Engineer: What surface does this antibody Fv cover on Prp, the ribosomal processing cysteine protease of Mycoplasma genitalium?

The target sequence is: MIKINISQNFLVAKGHALFAEKGKDIVCAAISGIIFGGVAWFEPDKIEFTENKLVPSIALKLIDPTPNVAVAFSVITVQLKAIANSYPNHIVINEESYE

The starting antibody is: VH: EVQLVESGGGLVQPGGSLRLSCAASGFTISDYEMNWVRQAPGKGLEWVGEILSKAFIRTTHYAESVKGRFTISRDDSKNSLYLQMNSLKTEDTAVYYCAREPDDEGKDEDEKIEGAPWGQGTTVTVSS VL: DIVMTQTPLSLSVTPGQPASISCKSSQSLVYSDGKSSLNWVLQKPGQSPQRLIYEASKRFSGVPDRFSGSGSGTDFTLKISRVEAEDVGVYYCMQSYGDPTFGQGTKLEIK

Predicted starting complex, target first:
């Protein structure tokens, strides 16, 4: 089970499938590909990206997002939601509002 | 020396509320994932919930048995973790431990990691 | 939830003899790299829990090498090669693949 928390400017994901390097679990591969592939698009000064492989977890936070950065982030989150809708026993997504 | 000290336990009636504290010393609590684990009298251990580090936006998760009733938070200025317990039930009677999650940051794959501490526990009794 | 089942629930051992505790999970705990998200925890009498083993077989720093973990997938074992008086307590296996769940515990006593 992967737990994902999403807002307009951050994504936190926790679960062992985040670091799947084999191709054996197609859901895990899809989630990892969306997140790590998506992160590679951003310039380093536009995001904070943190990993912990032991827990395991990742955090992606946007820094003063421009419209282009916000759109790219939304493509990542839309894809994650699509996978979660198809595989509710593998992924749970919580959308958070910040004050 | 790395330590965790729980406090705030006591006797409370069903439906009541109680706030537990966990004071950390020897490390910065916001840098780590923290957990609450409980142990009913004469029973085994049960995970209650977690709060991720500041780097992971302090995301929280809860066991189904406490979801909606319990809230985990922390105060970085006091280096402390809290468990707010509302709508308490008799089955919530337990010793409550806070525990730091182990971290392998800065360790090579063949290096042993430190066993992260648990506190001494604080007792909550929910009884009429 | 992932159910963790320990056997035996109680174990009485002569000092210096080996001990073995079994832990079974209701589903595979294997993730990437073939590692298993299985941990062992000891609670000595009157004390809070302390961590022994992570990833099924890796000892935390400061844990004596007479403790060894083995197994993968759904079947795991904790072995103590030579039990000492200080090893008395309740041993729990715990999975961290999902929301953590613990076995029932195995109480180790000295004969």
């Amino acid at each position: 089970m992967i737990k994902i928390n999403i807002s307009q400017n951050f994504l936190v994901a926790k679960g062992h499938a985040l670091f799947a390097e084999k191709g054996k679990d197609i859901v895990c591969a899809a989630i990892s590909g969306i997140i790590f592939g998506g992160v590679a698009w951003f310039e380093p000064d536009k995001i904070e990206f943190t990993e912990n492989k032991l827990v395991p977890s990742i955090a992606l936070k946007l820094i003063d997002p421009t419209p282009n950065v916000a759109v790219a982030f939304s493509v990542i989150t839309v894809q994650l939601k699509a996978i979660a809708n198809s595989y509710p026993n593998h992924i749970v997504i919580n959308e958070e509002s910040y004050e | 020396e790395v330590q965790l000290v729980e406090s705030g336990g006591g006797l409370v009636q069903p439906g009541g509320s109680l706030r537990l504290s966990c004071a950390a010393s020897g490390f910065t609590i916001s840098d780590y994932e923290m957990n609450w684990v409980r142990q009913a009298p004469g029973k085994g251990l049960e995970w209650v919930g977690e709060i991720l580090s500041k780097a992971f936006i302090r995301t929280t998760h809860y066991a189904e048995s406490v979801k909606g009733r319990f809230t985990i938070s922390r105060d970085d200025s006091k280096n402390s973790l809290y468990l707010q317990m509302n709508s308490l039930k008799t089955e919530d009677t337990a010793v409550y431990y806070c525990a730091r999650e182990p971290d392998d940051e800065g360790k090579d794959e063949d290096e042993k990691i430190e066993g992260a501490p648990w506190g001494q526990g604080t007792t909550v009794t929910v009884s009429s | 939830d992932i159910v963790m089942t320990q056997t035996p629930l109680s174990l009485s051992v002569t000092p210096g003899q080996p001990a073995s505790i079994s832990c079974k999970s209701s589903q595979s705990l294997v993730y990437s790299d073939g590692k298993s998200s299985l941990n062992w925890v000891l609670q000595k009498p009157g004390q809070s829990p302390q961590r022994l083993i992570y990833e099924a077989s890796k000892r935390f720093s400061g844990v004596p090498d007479r403790f060894s973990g083995s197994g993968s997938g759904t079947d795991f074992t904790l072995k103590i090669s030579r039990v000492e008086a200080e090893d008395v307590g309740v041993y729990y296996c715990m999975q961290s693949y999902g929301d953590p769940t613990f076995g029932q515990g195995t109480k180790l006593e000295i004969k």

Analyst: It covers a face of strands, an adjoining loop and a helical patch. Numbering sequentially along each chain, heavy-chain F56 and I57 lie against the strands. Heavy-chain E33 and E50 form salt bridges with target K14, light-chain D99 pairs with target K3, and the light-chain loops gather around target H16. All structures and effects here come from computation, with none measured experimentally.

Engineer: How does the first design fare, with heavy-chain E101I and light-chain S96T?

Analyst: E101 grazes target V55, and S96 makes a backbone hydrogen bond to target H16. The modelled interface improves, making this the current lead. I101 has no steady contact and T96 only brushes H16, while heavy-chain D104 loses its packing on target L54 and light-chain S37 its bond to H16. These contacts don't explain the gain.

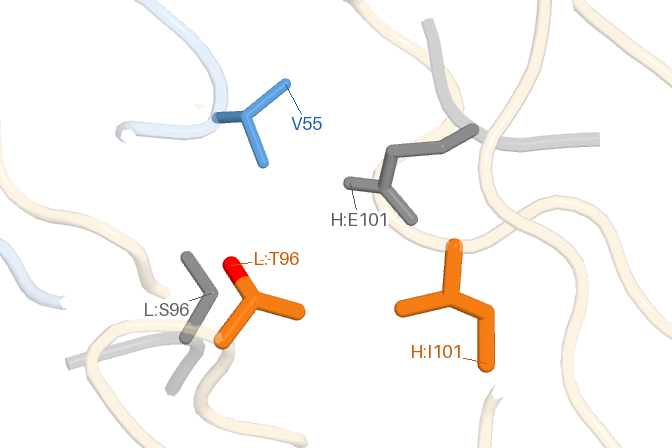
Heavy-chain E101I and light-chain S96T with target V55, showing old side chains in gray, new ones in orange and the target's in blue. Throughout, dashed lines are the polar contacts of just the one model drawn; only those that persist from model to model count as bonds in the text.

Engineer: What about adding heavy-chain A55S and light-chain D99Q?

Analyst: A55 lightly touches target T50 and A59, and D99 has its salt bridge to target K3. The pair is expected to reduce affinity sharply. No reliable pose emerges. Losing the charge pair is a plausible cause, though either swap could be responsible.

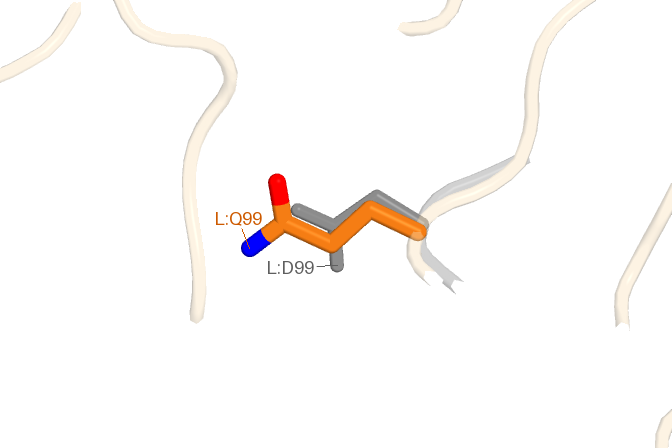
Light-chain D99Q, with the old binder laid onto the new pose.

Engineer: And light-chain D99Q with heavy-chain T59E?

Analyst: T59 rests against target N5, and D99 again starts out paired with target K3. The modelled interface deteriorates badly, and the antibody cannot be placed with confidence. Suspicion of D99Q grows, since an amide cannot replace a negative charge, but that swap never appears alone.

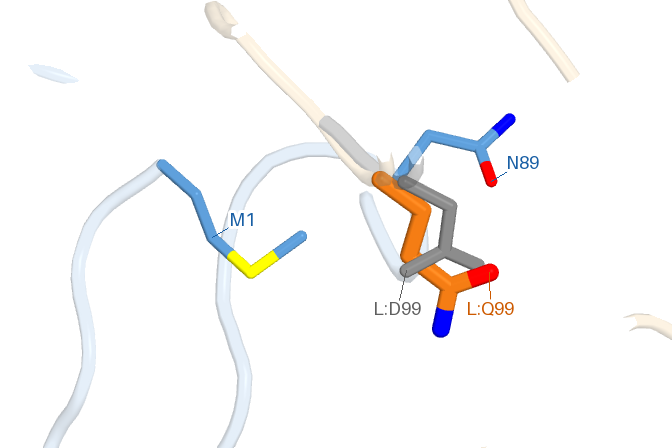
Light-chain D99Q with target M1 and N89, the old binder overlaid on the new pose.

Engineer: What happens with heavy-chain F56N and light-chain S32I?

Analyst: F56 lies across target T50, E51, N52, S57, I58 and A59. S32 touches target F19 and hydrogen-bonds to its backbone. These swaps are expected to reduce affinity greatly, and the pose becomes uncertain. Asparagine probably cannot cover the strands as a phenyl ring does, and isoleucine lacks serine's hydroxyl.

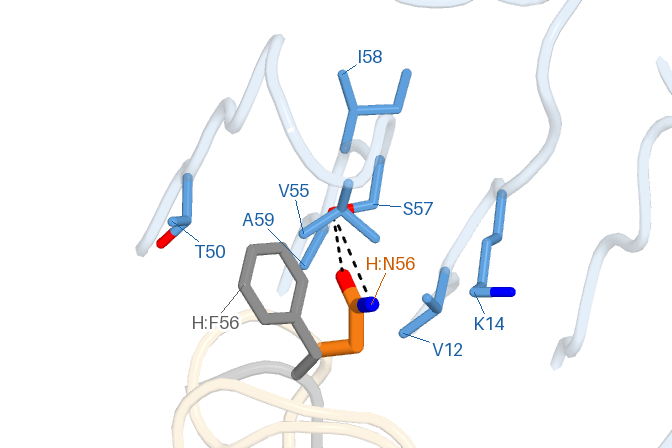
Heavy-chain F56N among target V12, T50, S57, I58 and A59.

Engineer: How about heavy-chain E105S alone?

Analyst: E105 skims target N52 and V55. The modelled interface holds about level, so the current lead stays. Serine finds no steady partner, and some contacts shift elsewhere. Simply removing this charge seems to offer little.

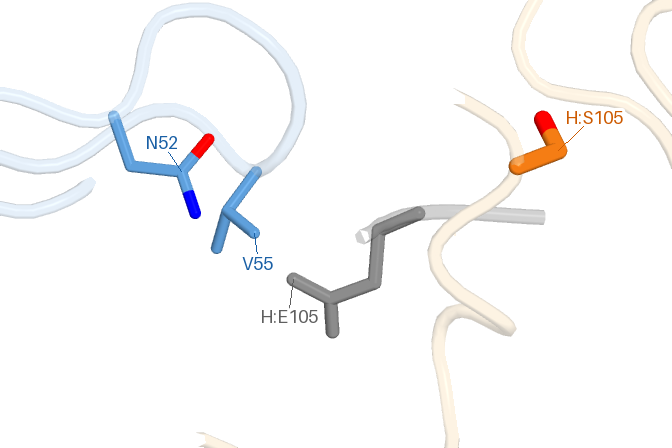
Heavy-chain E105S beside target N52 and V55.

Engineer: What does heavy-chain I57F do?

Analyst: I57 sits on target F10 and V12, a hydrophobic patch. The swap is expected to reduce affinity slightly. The ring keeps both contacts and reaches target A59 and K61, but neighboring heavy-chain F56 loses target E51. The extra bulk may disturb how the loop sits.

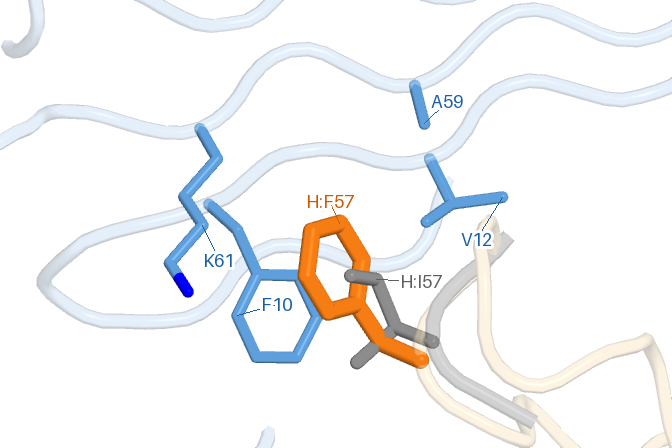
Heavy-chain I57F with target F10, V12, A59 and K61.

Engineer: And heavy-chain F56T with light-chain T96H?

Analyst: F56 spans the strands around target T50 and I58, while T96 just reaches target H16. Here the modelled interface deteriorates severely, leaving no trustworthy pose. That fits a need for the phenyl ring, although the bulkier histidine may contribute.

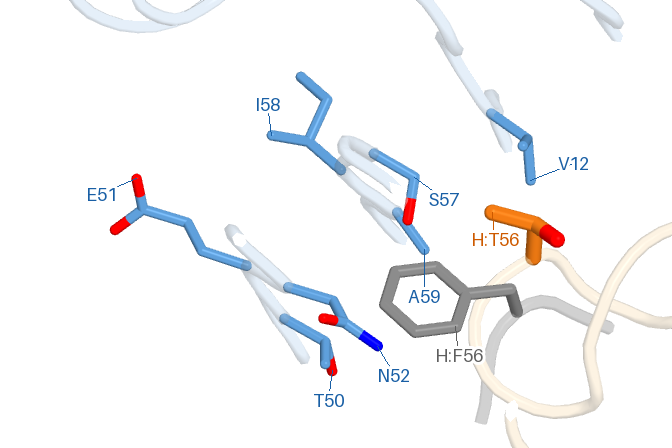
Heavy-chain F56T with target T50, E51, N52, S57, I58 and A59.

Engineer: What comes of heavy-chain I57V and E105Q?

Analyst: I57 contacts target F10 and V12, and E105 is at the fringe of target N52 and V55. Together the swaps are expected to enhance affinity greatly, and both enter the current lead. V57 keeps its patch and adds target K61. Q105 makes a backbone hydrogen bond to N52 and settles against V55, while heavy-chain A55 gains a backbone hydrogen bond to K61. The smaller valine may let its loop sit closer, and neutral glutamine may suit the partly nonpolar target loop, but their contributions can't be separated.

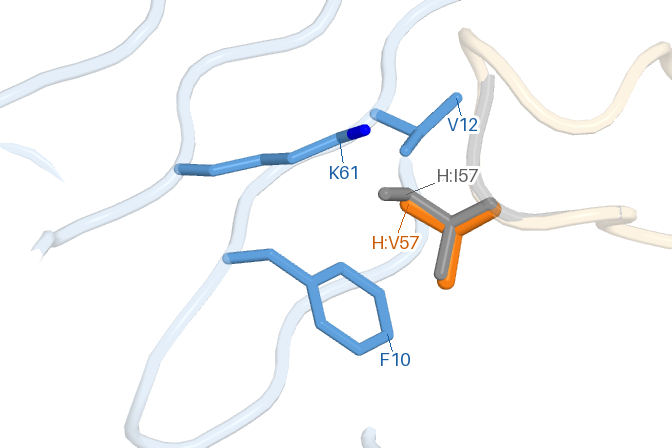
Heavy-chain I57V against target F10, V12 and K61.

Engineer: How do light-chain Y31L and S37Y compare with that?

Analyst: Y31 leans on target H16 and hydrogen-bonds to the backbone of target L54, while S37 grazes H16. Expected affinity is about unchanged, and neither swap is kept. L31 still meets H16, and Y37 has no steady contact. The tyrosine at 31 appears replaceable.

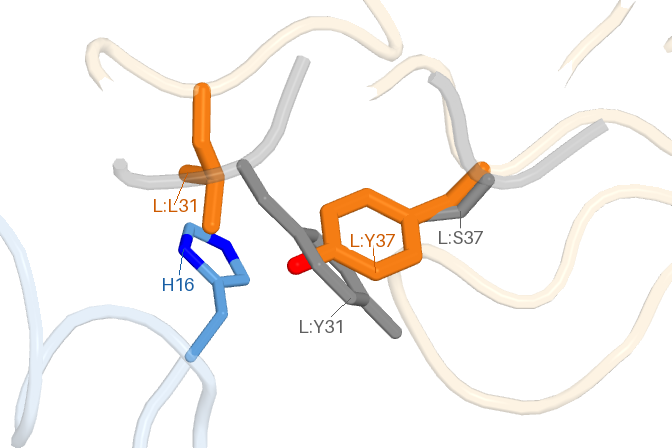
Light-chain Y31L and S37Y with target H16, the old binder laid onto the new pose.

Engineer: What about heavy-chain D104V and Q105L?

Analyst: D104 brushes target L54, and Q105 engages target N52 and V55. The modelled interface deteriorates sharply. V104 now presses against L54, but L105 holds neither of glutamine's contacts. That loss probably outweighs the added hydrophobic packing.

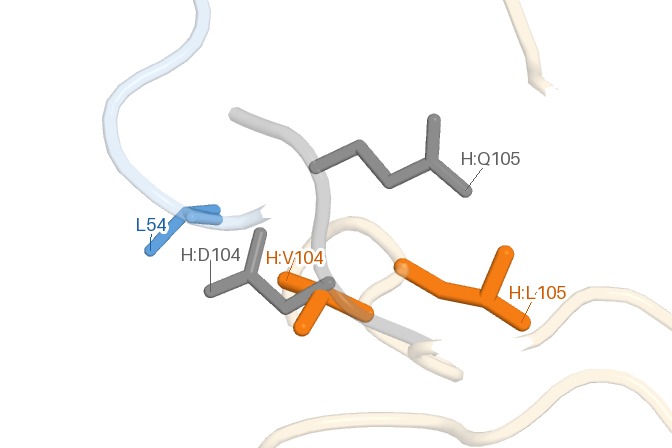
Heavy-chain D104V and Q105L with target L54, the old binder overlaid on the new pose.

Engineer: And heavy-chain V57L with Q105E?

Analyst: V57 touches target F10, V12 and K61, and Q105 meets target N52 and V55. This design is expected to reduce affinity. L57 keeps only F10 and V12, E105 has no steady contact, and heavy-chain A55 loses its bond to K61. Restoring bulk and charge seems to undo the closer fit, though either could dominate.

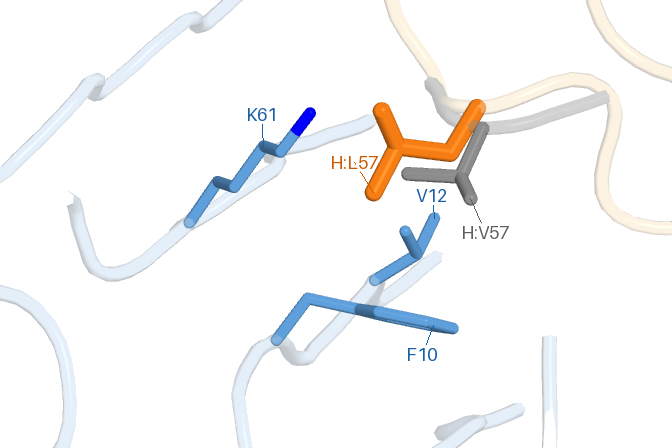
Heavy-chain V57L with target F10, V12 and K61.

Engineer: What is the effect of light-chain E55M?

Analyst: E55 has no steady contact with the target. The modelled interface deteriorates. Methionine makes none either, yet contacts shift elsewhere, including loss of the bond between heavy-chain A55 and target K61. The effect may be indirect, as no local contact explains it.

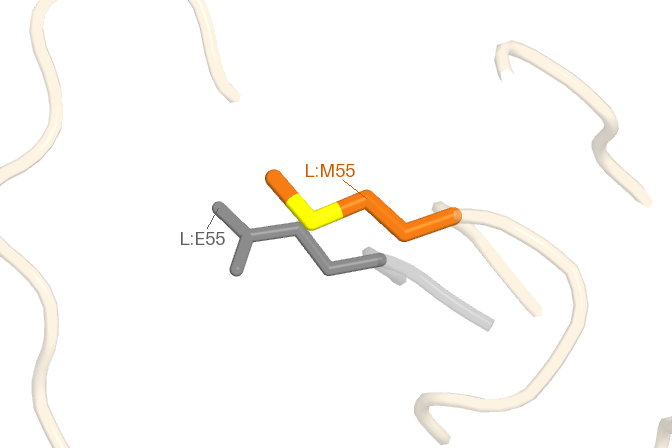
Light-chain E55M, with no target residue close enough to draw.

Engineer: And heavy-chain K54E?

Analyst: K54 makes only glancing contact with target K61. Predicted affinity stays much the same, so the current lead stands. E54 gains a backbone hydrogen bond to K61 but no salt bridge, which may be why reversing the charge brings so little.

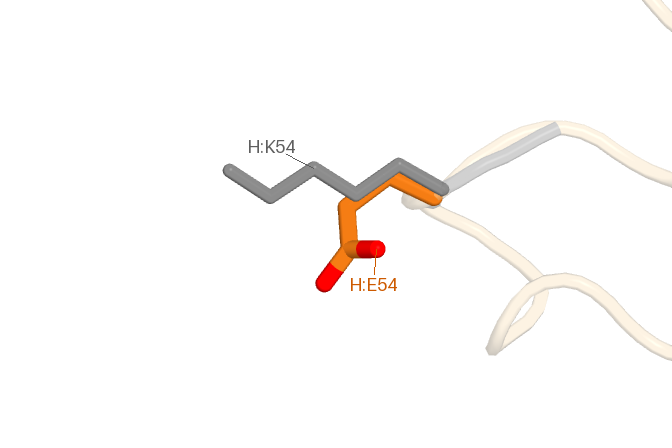
Heavy-chain K54E in close-up.

Engineer: How does a design with heavy-chain A55K and F56H fare?

Analyst: A55 has its backbone bond to target K61, and F56 covers the strands. A large deterioration of the modelled interface follows. K55 trades that bond for contact with target T50. H56 hydrogen-bonds to target S57 and I58 but leaves E51 and N52, and heavy-chain Q105 also loses its bond to N52. The new polar contacts apparently cannot replace the original fit, though both swaps may share the blame.

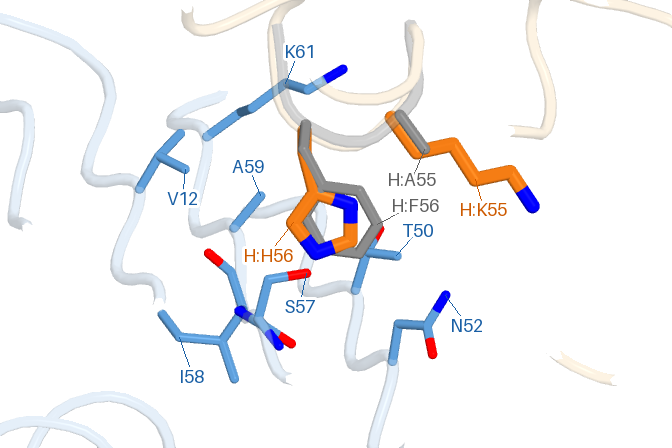
Heavy-chain A55K and F56H with target T50, N52, S57, I58 and K61.

Engineer: What about heavy-chain D104W and light-chain S32E?

Analyst: D104 skims target L54, while S32 touches target F19 and bonds to its backbone. The modelled interface is essentially no better or worse, and the swaps are dropped. W104 lies against L54, whereas E32 leaves F19 and only grazes L54. A gain and a loss may cancel, or both may matter little.

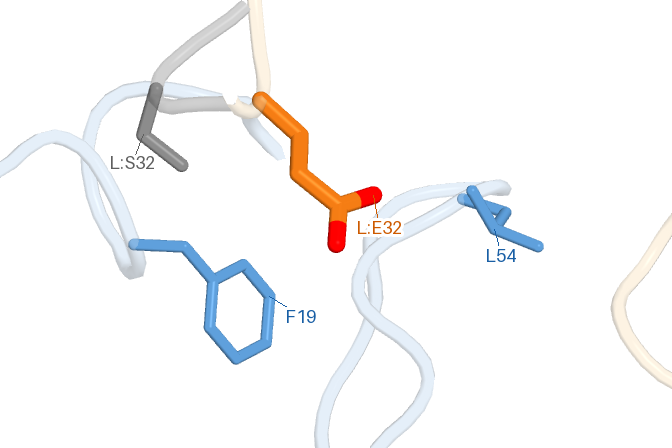
Light-chain S32E with target F19 and L54.

Engineer: What does light-chain Y31A do?

Analyst: Y31 contacts target H16 and bonds to the backbone of target L54. The swap is expected to enhance affinity slightly, and it joins the current lead. Alanine still touches H16, although the L54 bond goes, as does a backbone bond from light-chain Y97 to H16. The ring again looks dispensable, but the contacts don't account for the gain.

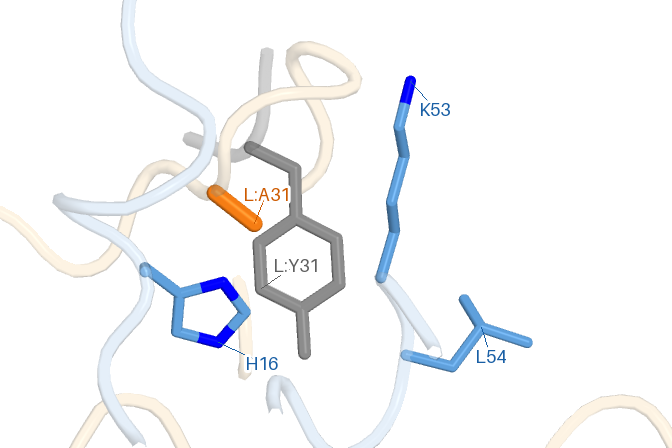
Light-chain Y31A with target H16, K53 and L54.

Engineer: Which design comes out best overall?

Analyst: The one carrying heavy-chain I57V, E101I and E105Q with light-chain Y31A and S96T. Its interface is confidently predicted, and the combined swaps are expected to enhance affinity greatly over the start.

Its sequence is: VH: EVQLVESGGGLVQPGGSLRLSCAASGFTISDYEMNWVRQAPGKGLEWVGEILSKAFVRTTHYAESVKGRFTISRDDSKNSLYLQMNSLKTEDTAVYYCARIPDDQGKDEDEKIEGAPWGQGTTVTVSS VL: DIVMTQTPLSLSVTPGQPASISCKSSQSLVASDGKSSLNWVLQKPGQSPQRLIYEASKRFSGVPDRFSGSGSGTDFTLKISRVEAEDVGVYYCMQTYGDPTFGQGTKLEIK

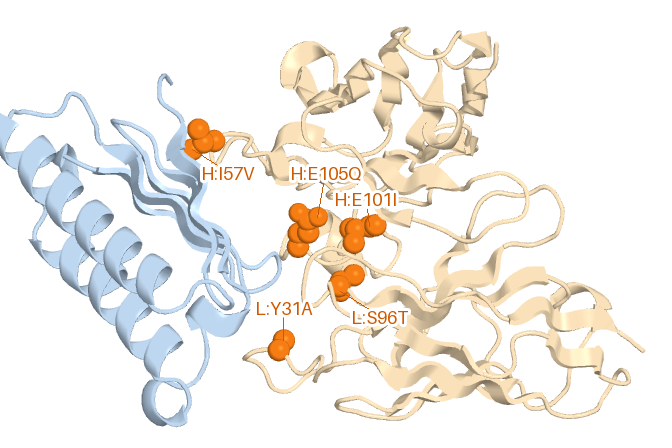
The whole final complex, with the target pale blue, the binder pale orange and side chains that differ from the start as orange spheres.

Engineer: So what does this target want from a binder?

Analyst: The predictions favor phenylalanine at heavy-chain 56, spread across the target strands, beside a compact hydrophobic residue such as valine at 57 on target F10 and V12. They favor that valine together with glutamine at heavy-chain 105, against target N52 and V55, while alanine at heavy-chain 55 bonds through the backbone to target K61.

Acidic side chains meet the target's other interface lysines: heavy-chain E33 and E50 at K14, and heavy-chain E50 and light-chain D99 at K3. Heavy-chain T59 and H61 cover target N5. Light-chain Y97 rests on target H16, where alanine suffices at light-chain 31.

The predictions argue against enlarging heavy-chain 57 or putting methionine at light-chain 55. On the evidence of paired swaps, they also disfavor polar replacements for heavy-chain F56, neutralizing light-chain D99, and exchanging heavy-chain Q105 for leucine or glutamate. Extra contacts alone are a poor guide to predicted affinity, and preserving the fit against the strands appears to matter more.